The target is a UPF0149 family protein from a Gammaproteobacteria bacterium.

Target sequence: MSDEHEEVERRLASADLDLSGAEVHGLLCGLLCGKATDAVELWLAELFPQPEAGDLLFEECRRTLQRLHDRTLASMTDPGMGFTLLLPADQKPIRLRAQGVRDWCEGFLYGLGLAGAADDRTFSQSTKESLLDISEIARMSVDTLDENDEEEEEALMQVTEFLRVAVMLVYDELAGIRAGGHD

Starting nanobody, numbered sequentially along its chain: QVQLVESGGGLVQAGDSLRLSCAASGRTSRIRAMAWFRQAPGKEREFVAAINWSDGSTYYADSVRGRFTISKDNAKNTVNLRMNSLKSEDTAIYYCAAALLKLEGPYRPEVLYGYWGQGTQVTVSS

Predicted complex (target, then binder):
Amino acid sequence: MSDEHEEVERRLASADLDLSGAEVHGLLCGLLCGKATDAVELWLAELFPQPEAGDLLFEECRRTLQRLHDRTLASMTDPGMGFTLLLPADQKPIRLRAQGVRDWCEGFLYGLGLAGAADDRTFSQSTKESLLDISEIARMSVDTLDENDEEEEEALMQVTEFLRVAVMLVYDELAGIRAGGHD
Amino acid sequence: QVQLVESGGGLVQAGDSLRLSCAASGRTSRIRAMAWFRQAPGKEREFVAAINWSDGSTYYADSVRGRFTISKDNAKNTVNLRMNSLKSEDTAIYYCAAALLKLEGPYRPEVLYGYWGQGTQVTVSS
Repeated sequence: MSDEHEEVERRLASADLDLSGAEVHGLLCGLLCGKATDAVELWLAELFPQPEAGDLLFEECRRTLQRLHDRTLASMTDPGMGFTLLLPADQKPIRLRAQGVRDWCEGFLYGLGLAGAADDRTFSQSTKESLLDISEIARMSVDTLDENDEEEEEALMQVTEFLRVAVMLVYDELAGIRAGGHD
Repeated sequence: QVQLVESGGGLVQAGDSLRLSCAASGRTSRIRAMAWFRQAPGKEREFVAAINWSDGSTYYADSVRGRFTISKDNAKNTVNLRMNSLKSEDTAIYYCAAALLKLEGPYRPEVLYGYWGQGTQVTVSS
């Protein structure tokens, strides 16, 4: 269970997909926040533009991604389920984890745009600020991080927790916007 | 292990100027940016200005652009905020903050700042 990111990456690699687990999960979260119709189909179509029928490794990857989707959606709709970002495990080097955070943010913003929710005319100020913050975090430099720096570790952890909360707030707001209306 | 100490706050009249200073001490060699935030009574803390420590690039909130100037003094490990044309809406506790994660952008997200001063009160009366 603590190896979910590594398992997803192994499945992606076995299917010849040069994608990080973090960027794949970020893309899903962006599609879900943007309330894309048939988000799981759009997500899989984006990841597998030309699937090979009967390919066992493709089918194993697809099943793994389907489980990730189901868990992610459940955790976004039920606060007791504990939504988390799919990132490299805590014992991995800080540069890998920070690269995962960048990848996740880039995927998230791309997915939100793909879902058609990039128009900010109806967003609250809080949501606009969160999306701007996510875009700035996506430009974080990883090359200068030091594996032995506890203060940089704490900073990265706080950024990750910020992202977790921000995504849930964006999800809740955009659900309200799309469901909101008079008869 | 970075300590930040603000100074320069006070009570002034609208239209006046003030200069805030923030001295950084301790393990300052890894600071990537320094910033000022402020919190008015009953409001959330908000970004005011930031300066990139390596290239000196500066960034400002729209509400203060053209009135406030952030600058740094490398020899003293200090950052300054010159506040001109003060308005009553500038009344707040002003906090100095330091970031250890390097960005290519304006350093606006509060979450980037791991070290904070205790704050200095600025009060602008009309």

All structures and binding effects here are computed predictions, not measured results.

Is L100P/E104L/Y115I something I'd regret ordering?

Result: Probably; predicted binding gets much worse. In the binder's CDR3, L100 and Y115 rest against target E151, Y115 also hydrogen-bonds to it, and E104 pairs backbones with target R139. The variant cannot be placed reliably, and no single substitution can be blamed.

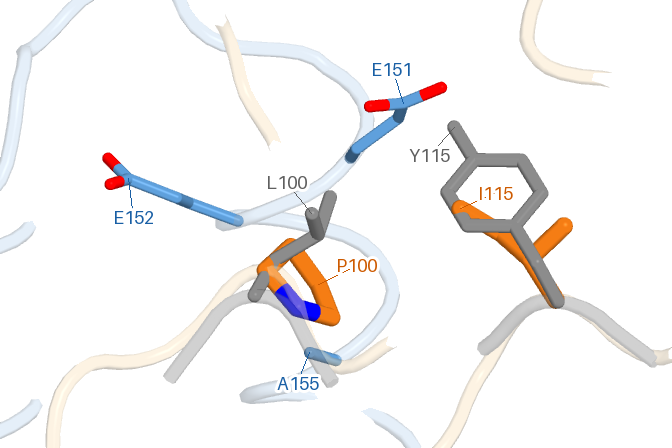
L100P and Y115I near target E151, E152 and A155, with old side chains gray, new ones orange and target residues blue. Only one of the repeated predictions is pictured each time, with dashes for its possible hydrogen bonds; the text counts only contacts that most of the models share.

How does binding shift, if at all, with E104Y?

Result: It is predicted to shift sharply downward, leaving the binding mode uncertain. Tyrosine could in principle keep the backbone bond to target R139, so the loss suggests that glutamate's negative charge matters beside that arginine.

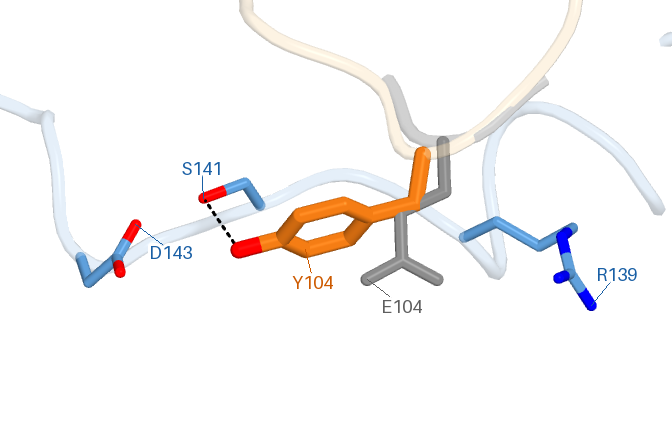
E104Y near target R139, S141 and D143.

Is R32N/L100K/G105E a stronger binder?

Result: No, it is predicted to be much weaker. Binder R32, in CDR1, only grazes target T144 and E152, as G105 does target R139. Lysine might seem to suit L100's neighbor, target E151, but no dependable complex emerges to show what each substitution does.

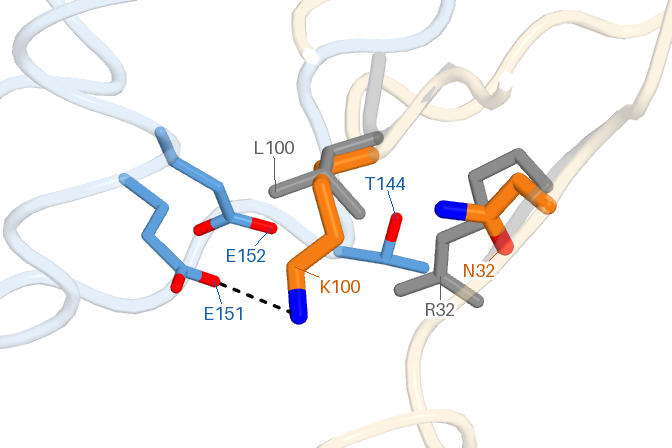
L100K and R32N near target T144, E151 and E152.

Does K102Y/E104Y/P106K gain or lose affinity compared with the working design?

Result: It loses a great deal of predicted affinity, and its placement is uncertain. Binder K102 lies against target S141 and pairs backbones with it, while P106 leans on target E136. E104Y is costly alone, so this says little about the other substitutions.

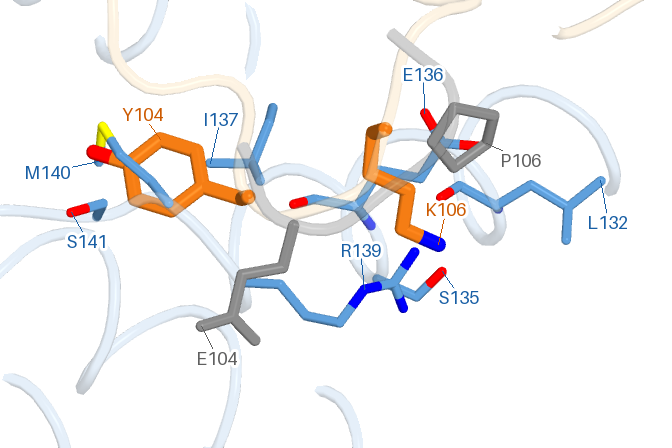
P106K and E104Y, laid onto the earlier design's pose, near target L132, E136, R139 and S141.

Should I prioritize P109R when choosing which binders to make?

Result: No; predicted binding falls steeply. This CDR3 proline sits against target D133 and E136. Arginine offers a complementary charge, yet no trustworthy pose results, perhaps because there is too little room for it.

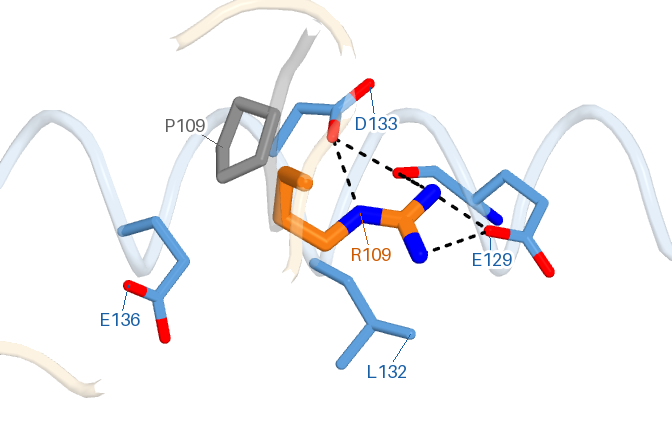
P109R near target E129, L132, D133 and E136.

Would I regret ordering K102S/L103N/G105D?

Result: Probably; modelled binding is far worse, with no settled arrangement. The variant shortens the binder side chain against target S141, makes the one against target M140 polar, and replaces a flexible glycine near target R139. Any of these could contribute.

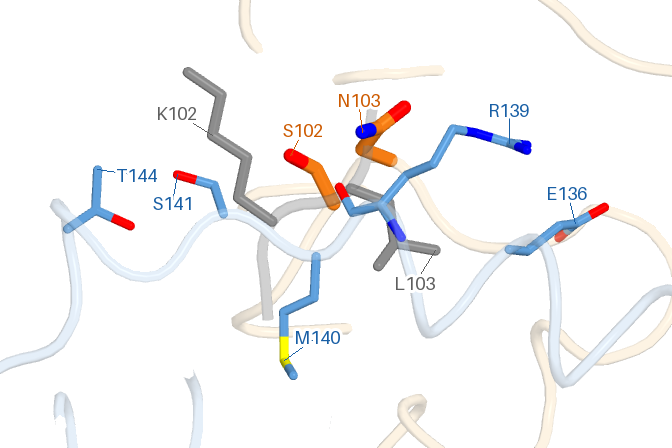
L103N and K102S, laid onto the earlier design's pose, near target R139, M140 and S141.

Can you tell me how binding shifts with L103N alone?

Result: The prediction shifts far downward, and the pose is again unreliable. Binder L103 makes a hydrophobic contact with target M140, which polar asparagine presumably cannot replace. This substitution could account for the previous loss by itself.

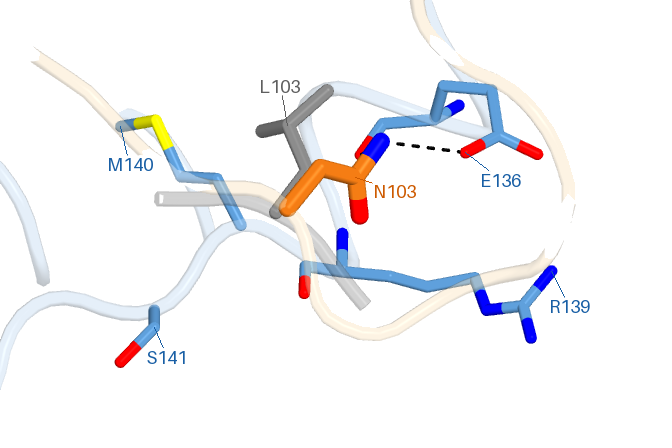
L103N near target E136, R139, M140 and S141.

Is the L100R variant a stronger binder?

Result: No, it is predicted to be weaker. Arginine could pair with target E151, but the model finds no convincing placement. Leucine's fit against that glutamate may matter more than an opposite charge.

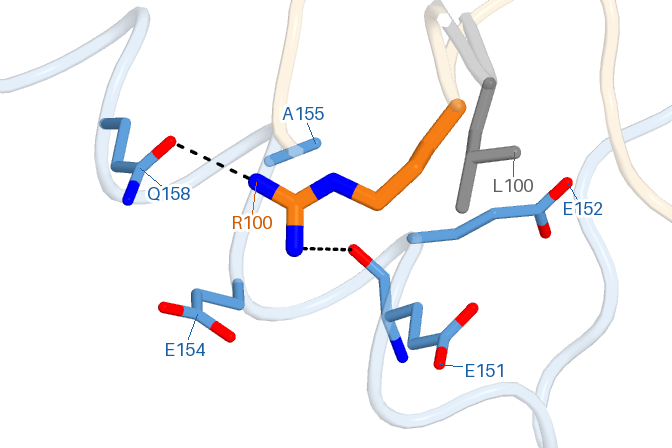
L100R near target E151, E152, E154 and A155.

Does R32K/N52D/K102Y gain or lose affinity?

Result: It loses heavily in the prediction. Binder R32 is peripheral, and N52, in CDR2, has no lasting contact. That makes K102, against target S141, a natural suspect, but the combined substitutions and uncertain pose leave the cause open.

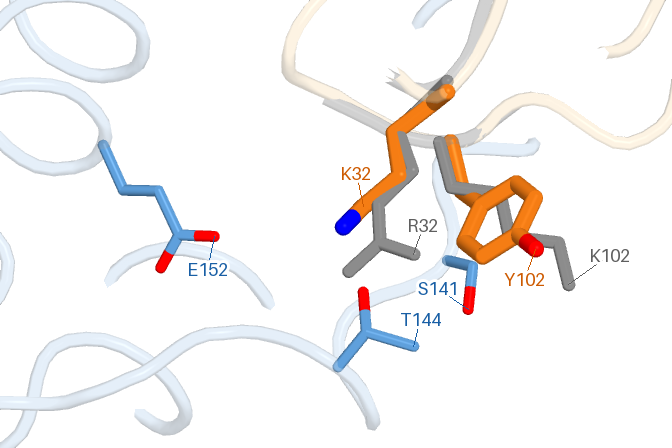
K102Y and R32K near target S141, T144 and E152.

Should R30I/E104G/Y115I be a priority?

Result: No; computed binding drops greatly, and the complex is poorly defined. Isoleucine can reproduce neither the salt bridge from CDR1's R30 to target D149 nor the hydrogen bond from binder Y115 to target E151. Glycine also removes the charge beside target R139. Their separate costs are unknown.

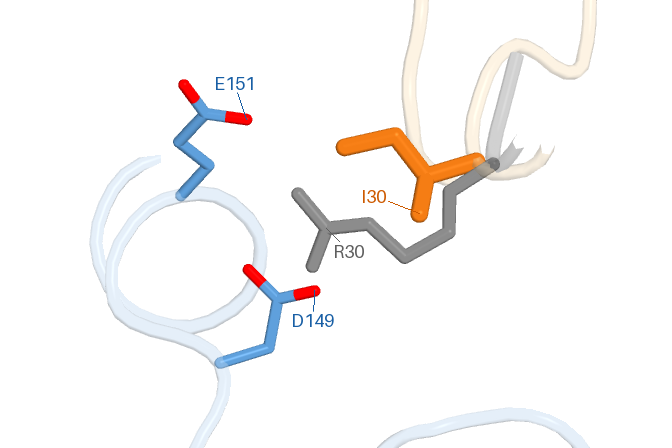
R30I near target D149 and E151.

Is P109G an order I'd regret?

Result: No, it improves predicted binding and becomes the working design. Where proline rested on target D133 and E136, glycine makes a backbone hydrogen bond to E136, plausibly helped by the amide hydrogen that proline lacks. Binder Y107 also gains a backbone bond to E136, and binder V111 gains one to target Q158 along with contact with D133. These gains seem to outweigh binder R108's lost salt bridge to E136.

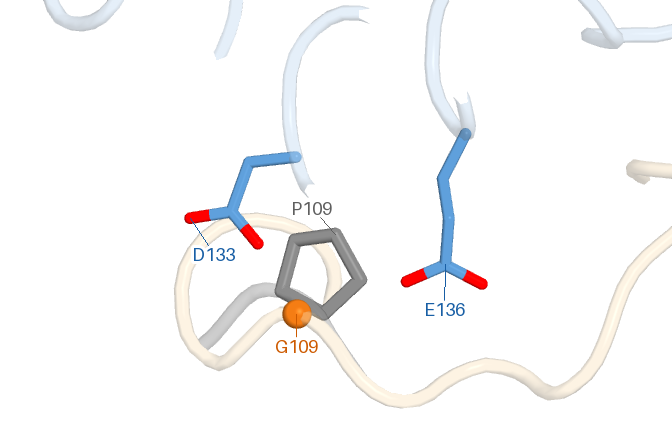
P109G near target D133 and E136.

Which way, if any, does binding shift with P106Q/Y107F/L112V?

Result: It is predicted to shift strongly downward. All three binder positions meet target E136: P106 and L112 by packing, Y107 through its backbone. Even conservative substitutions might reshape this loop, but without a credible pose the cause is unresolved.

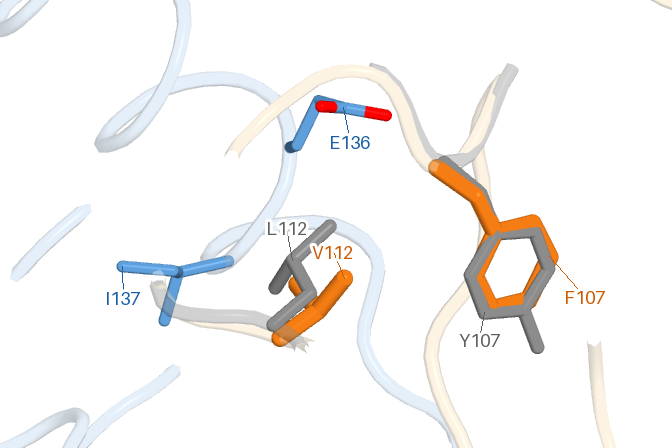
L112V and Y107F, laid onto the earlier design's pose, near target E136 and I137.

Is R32K/E110Q/G114S a stronger binder?

Result: Yes, it is predicted to be much stronger, and all three substitutions join the working design. The contacts do not explain why. Binder positions 32 and 110 still only brush the target, at T144/E152 and Q158 respectively, while position 114 moves its faint contact from target Q158 to A155. Binder L103 even loses its packing against target M140. Removing a negative charge near this acidic surface may help, but E110Q is not tested alone.

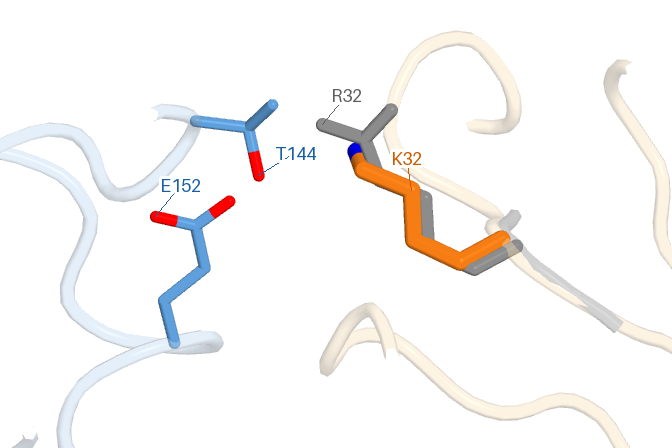
R32K near target T144 and E152.

Does R30F/Q110G/Y115F gain or lose affinity against the working design?

Result: It loses much of its predicted affinity. Binder R30 forms salt bridges with target D149 and E152 and hydrogen-bonds to the backbone of target T144; phenylalanine merely lies against D149. Binder F115 touches target E151 but lacks the hydroxyl to bond with it, and G110 gives up a faint contact with target Q158. Binder L103 and G109 also lose contacts with target E136, and E104 a hydrogen bond to target R139. The lost polar interactions probably contribute together.

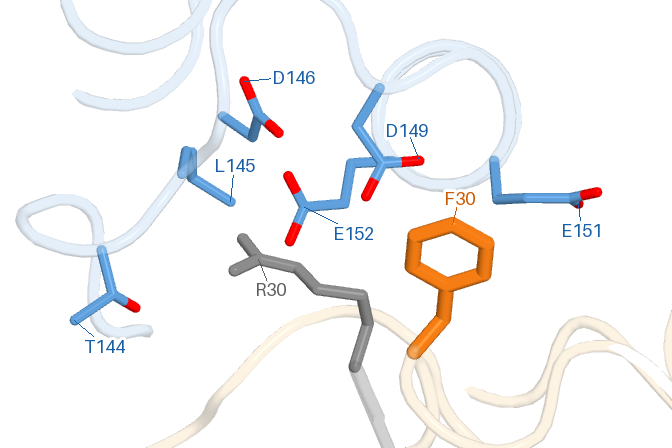
R30F near target T144, D146, D149 and E152.

Should I prioritize K32R/R108S/V111H?

Result: Yes; predicted binding rises, and this becomes the working design. Binder position 32 returns to arginine, still peripheral. S108 gives up arginine's backbone bond to target E136 and only skims it and L132. H111 keeps valine's backbone bond to target Q158 and its contact with F162, but no longer packs against Q158 or V159.

Elsewhere, binder L101 reaches target V159, L103 regains target M140, and G105 bonds to target E136 through its backbone. Binder E104 loses its backbone bonds to target R139, and P106 leaves E136. Better hydrophobic packing may explain the gain, though no one substitution can take the credit.

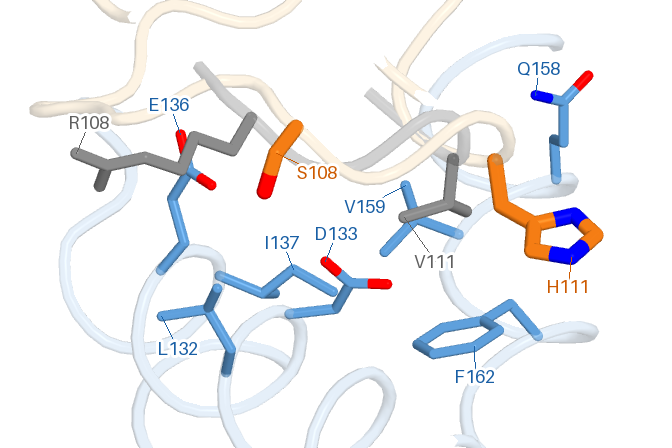
V111H and R108S near target L132, E136, Q158, V159 and F162.

Might I regret ordering G109H?

Result: Probably; predicted binding gets far worse. Glycine now just grazes target D133, whereas histidine presses against it and adds a hydrogen bond. However, binder G105 loses its bond to target E136, and binder P106 and L112 lose their packing against target L132 and I137. As with arginine here, bulk seems to disturb the loop.

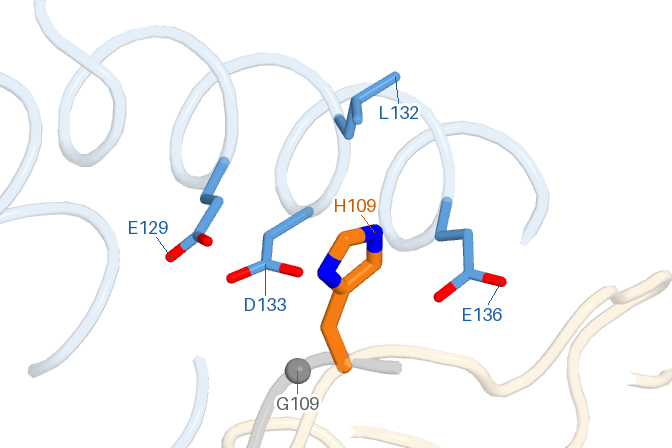
G109H near target E129, L132, D133 and E136.

How does binding shift with R30Y?

Result: It shifts far downward in the model. Tyrosine hydrogen-bonds to target D146 and lies against D146, D149 and E152, but arginine's salt bridges and its bond to target T144 are gone. Binder R32 picks up a salt bridge to E152, while binder H111 and Y113 lose their backbone bonds to target Q158. This acidic patch appears to need a positive charge at position 30, consistent with the isoleucine and phenylalanine variants.

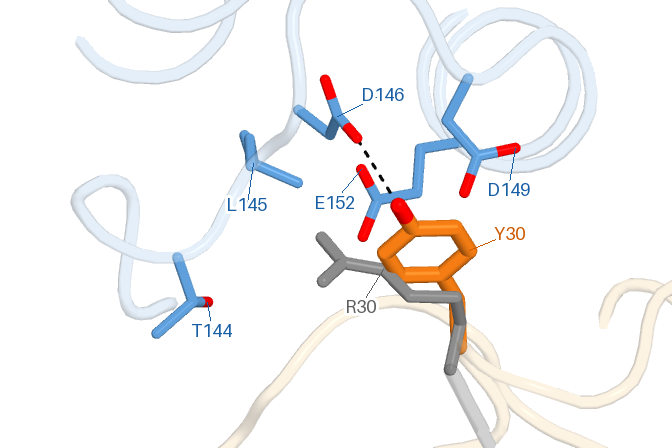
R30Y near target T144, D146, D149 and E152.

Is L100N/E104A/G105F a stronger binder?

Result: No, it is predicted to be much weaker, with no reliable pose. The variant replaces the leucine against target E151, the glutamate now forming a salt bridge with target R139, and the glycine whose backbone bonds to target E136. Each could matter.

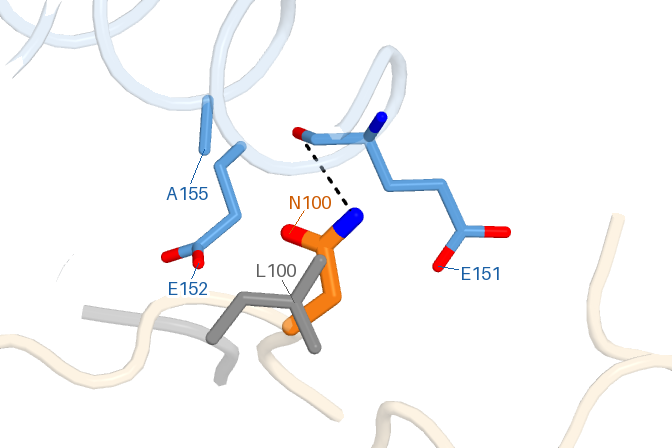
L100N near target E151, E152 and A155.

The best design overall carries R108S/P109G/E110Q/V111H/G114S, with R32 restored. It is predicted to bind far better than the start, through a confidently modelled interface.

Final sequence: QVQLVESGGGLVQAGDSLRLSCAASGRTSRIRAMAWFRQAPGKEREFVAAINWSDGSTYYADSVRGRFTISKDNAKNTVNLRMNSLKSEDTAIYYCAAALLKLEGPYSGQHLYSYWGQGTQVTVSS

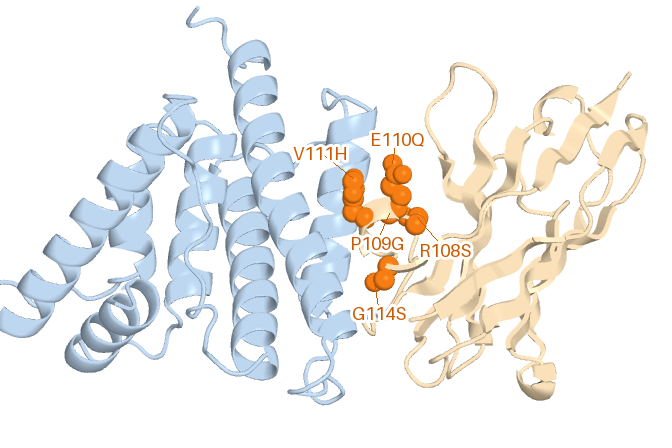
The final complex, with the target pale blue, the binder pale orange and side chains that differ from the start as orange spheres.

The predictions favor a binder that meets the target's acidic D149, E151 and E152 with arginines at CDR1 positions 27 and 30 and a tyrosine hydroxyl at 115. In CDR3, they favor leucine at 100 against target E151 and leucines at 101 and 103 around target M140. Binder K102 pairs backbones with target S141, and an acidic residue at 104 suits target R139.

Farther along CDR3, the models favor glycine at 109 and a loop whose backbone can bond to target E136 and Q158, while binder P106, H111 and L112 cover target L132, F162 and I137 respectively. S108, Q110, H111 and S114 are supported only in combination. The predictions argue against bulk at 109, an uncharged residue at 30, a polar one at 103, and replacing L100 or E104. They also caution against adding positive charge simply because an acidic target residue is nearby.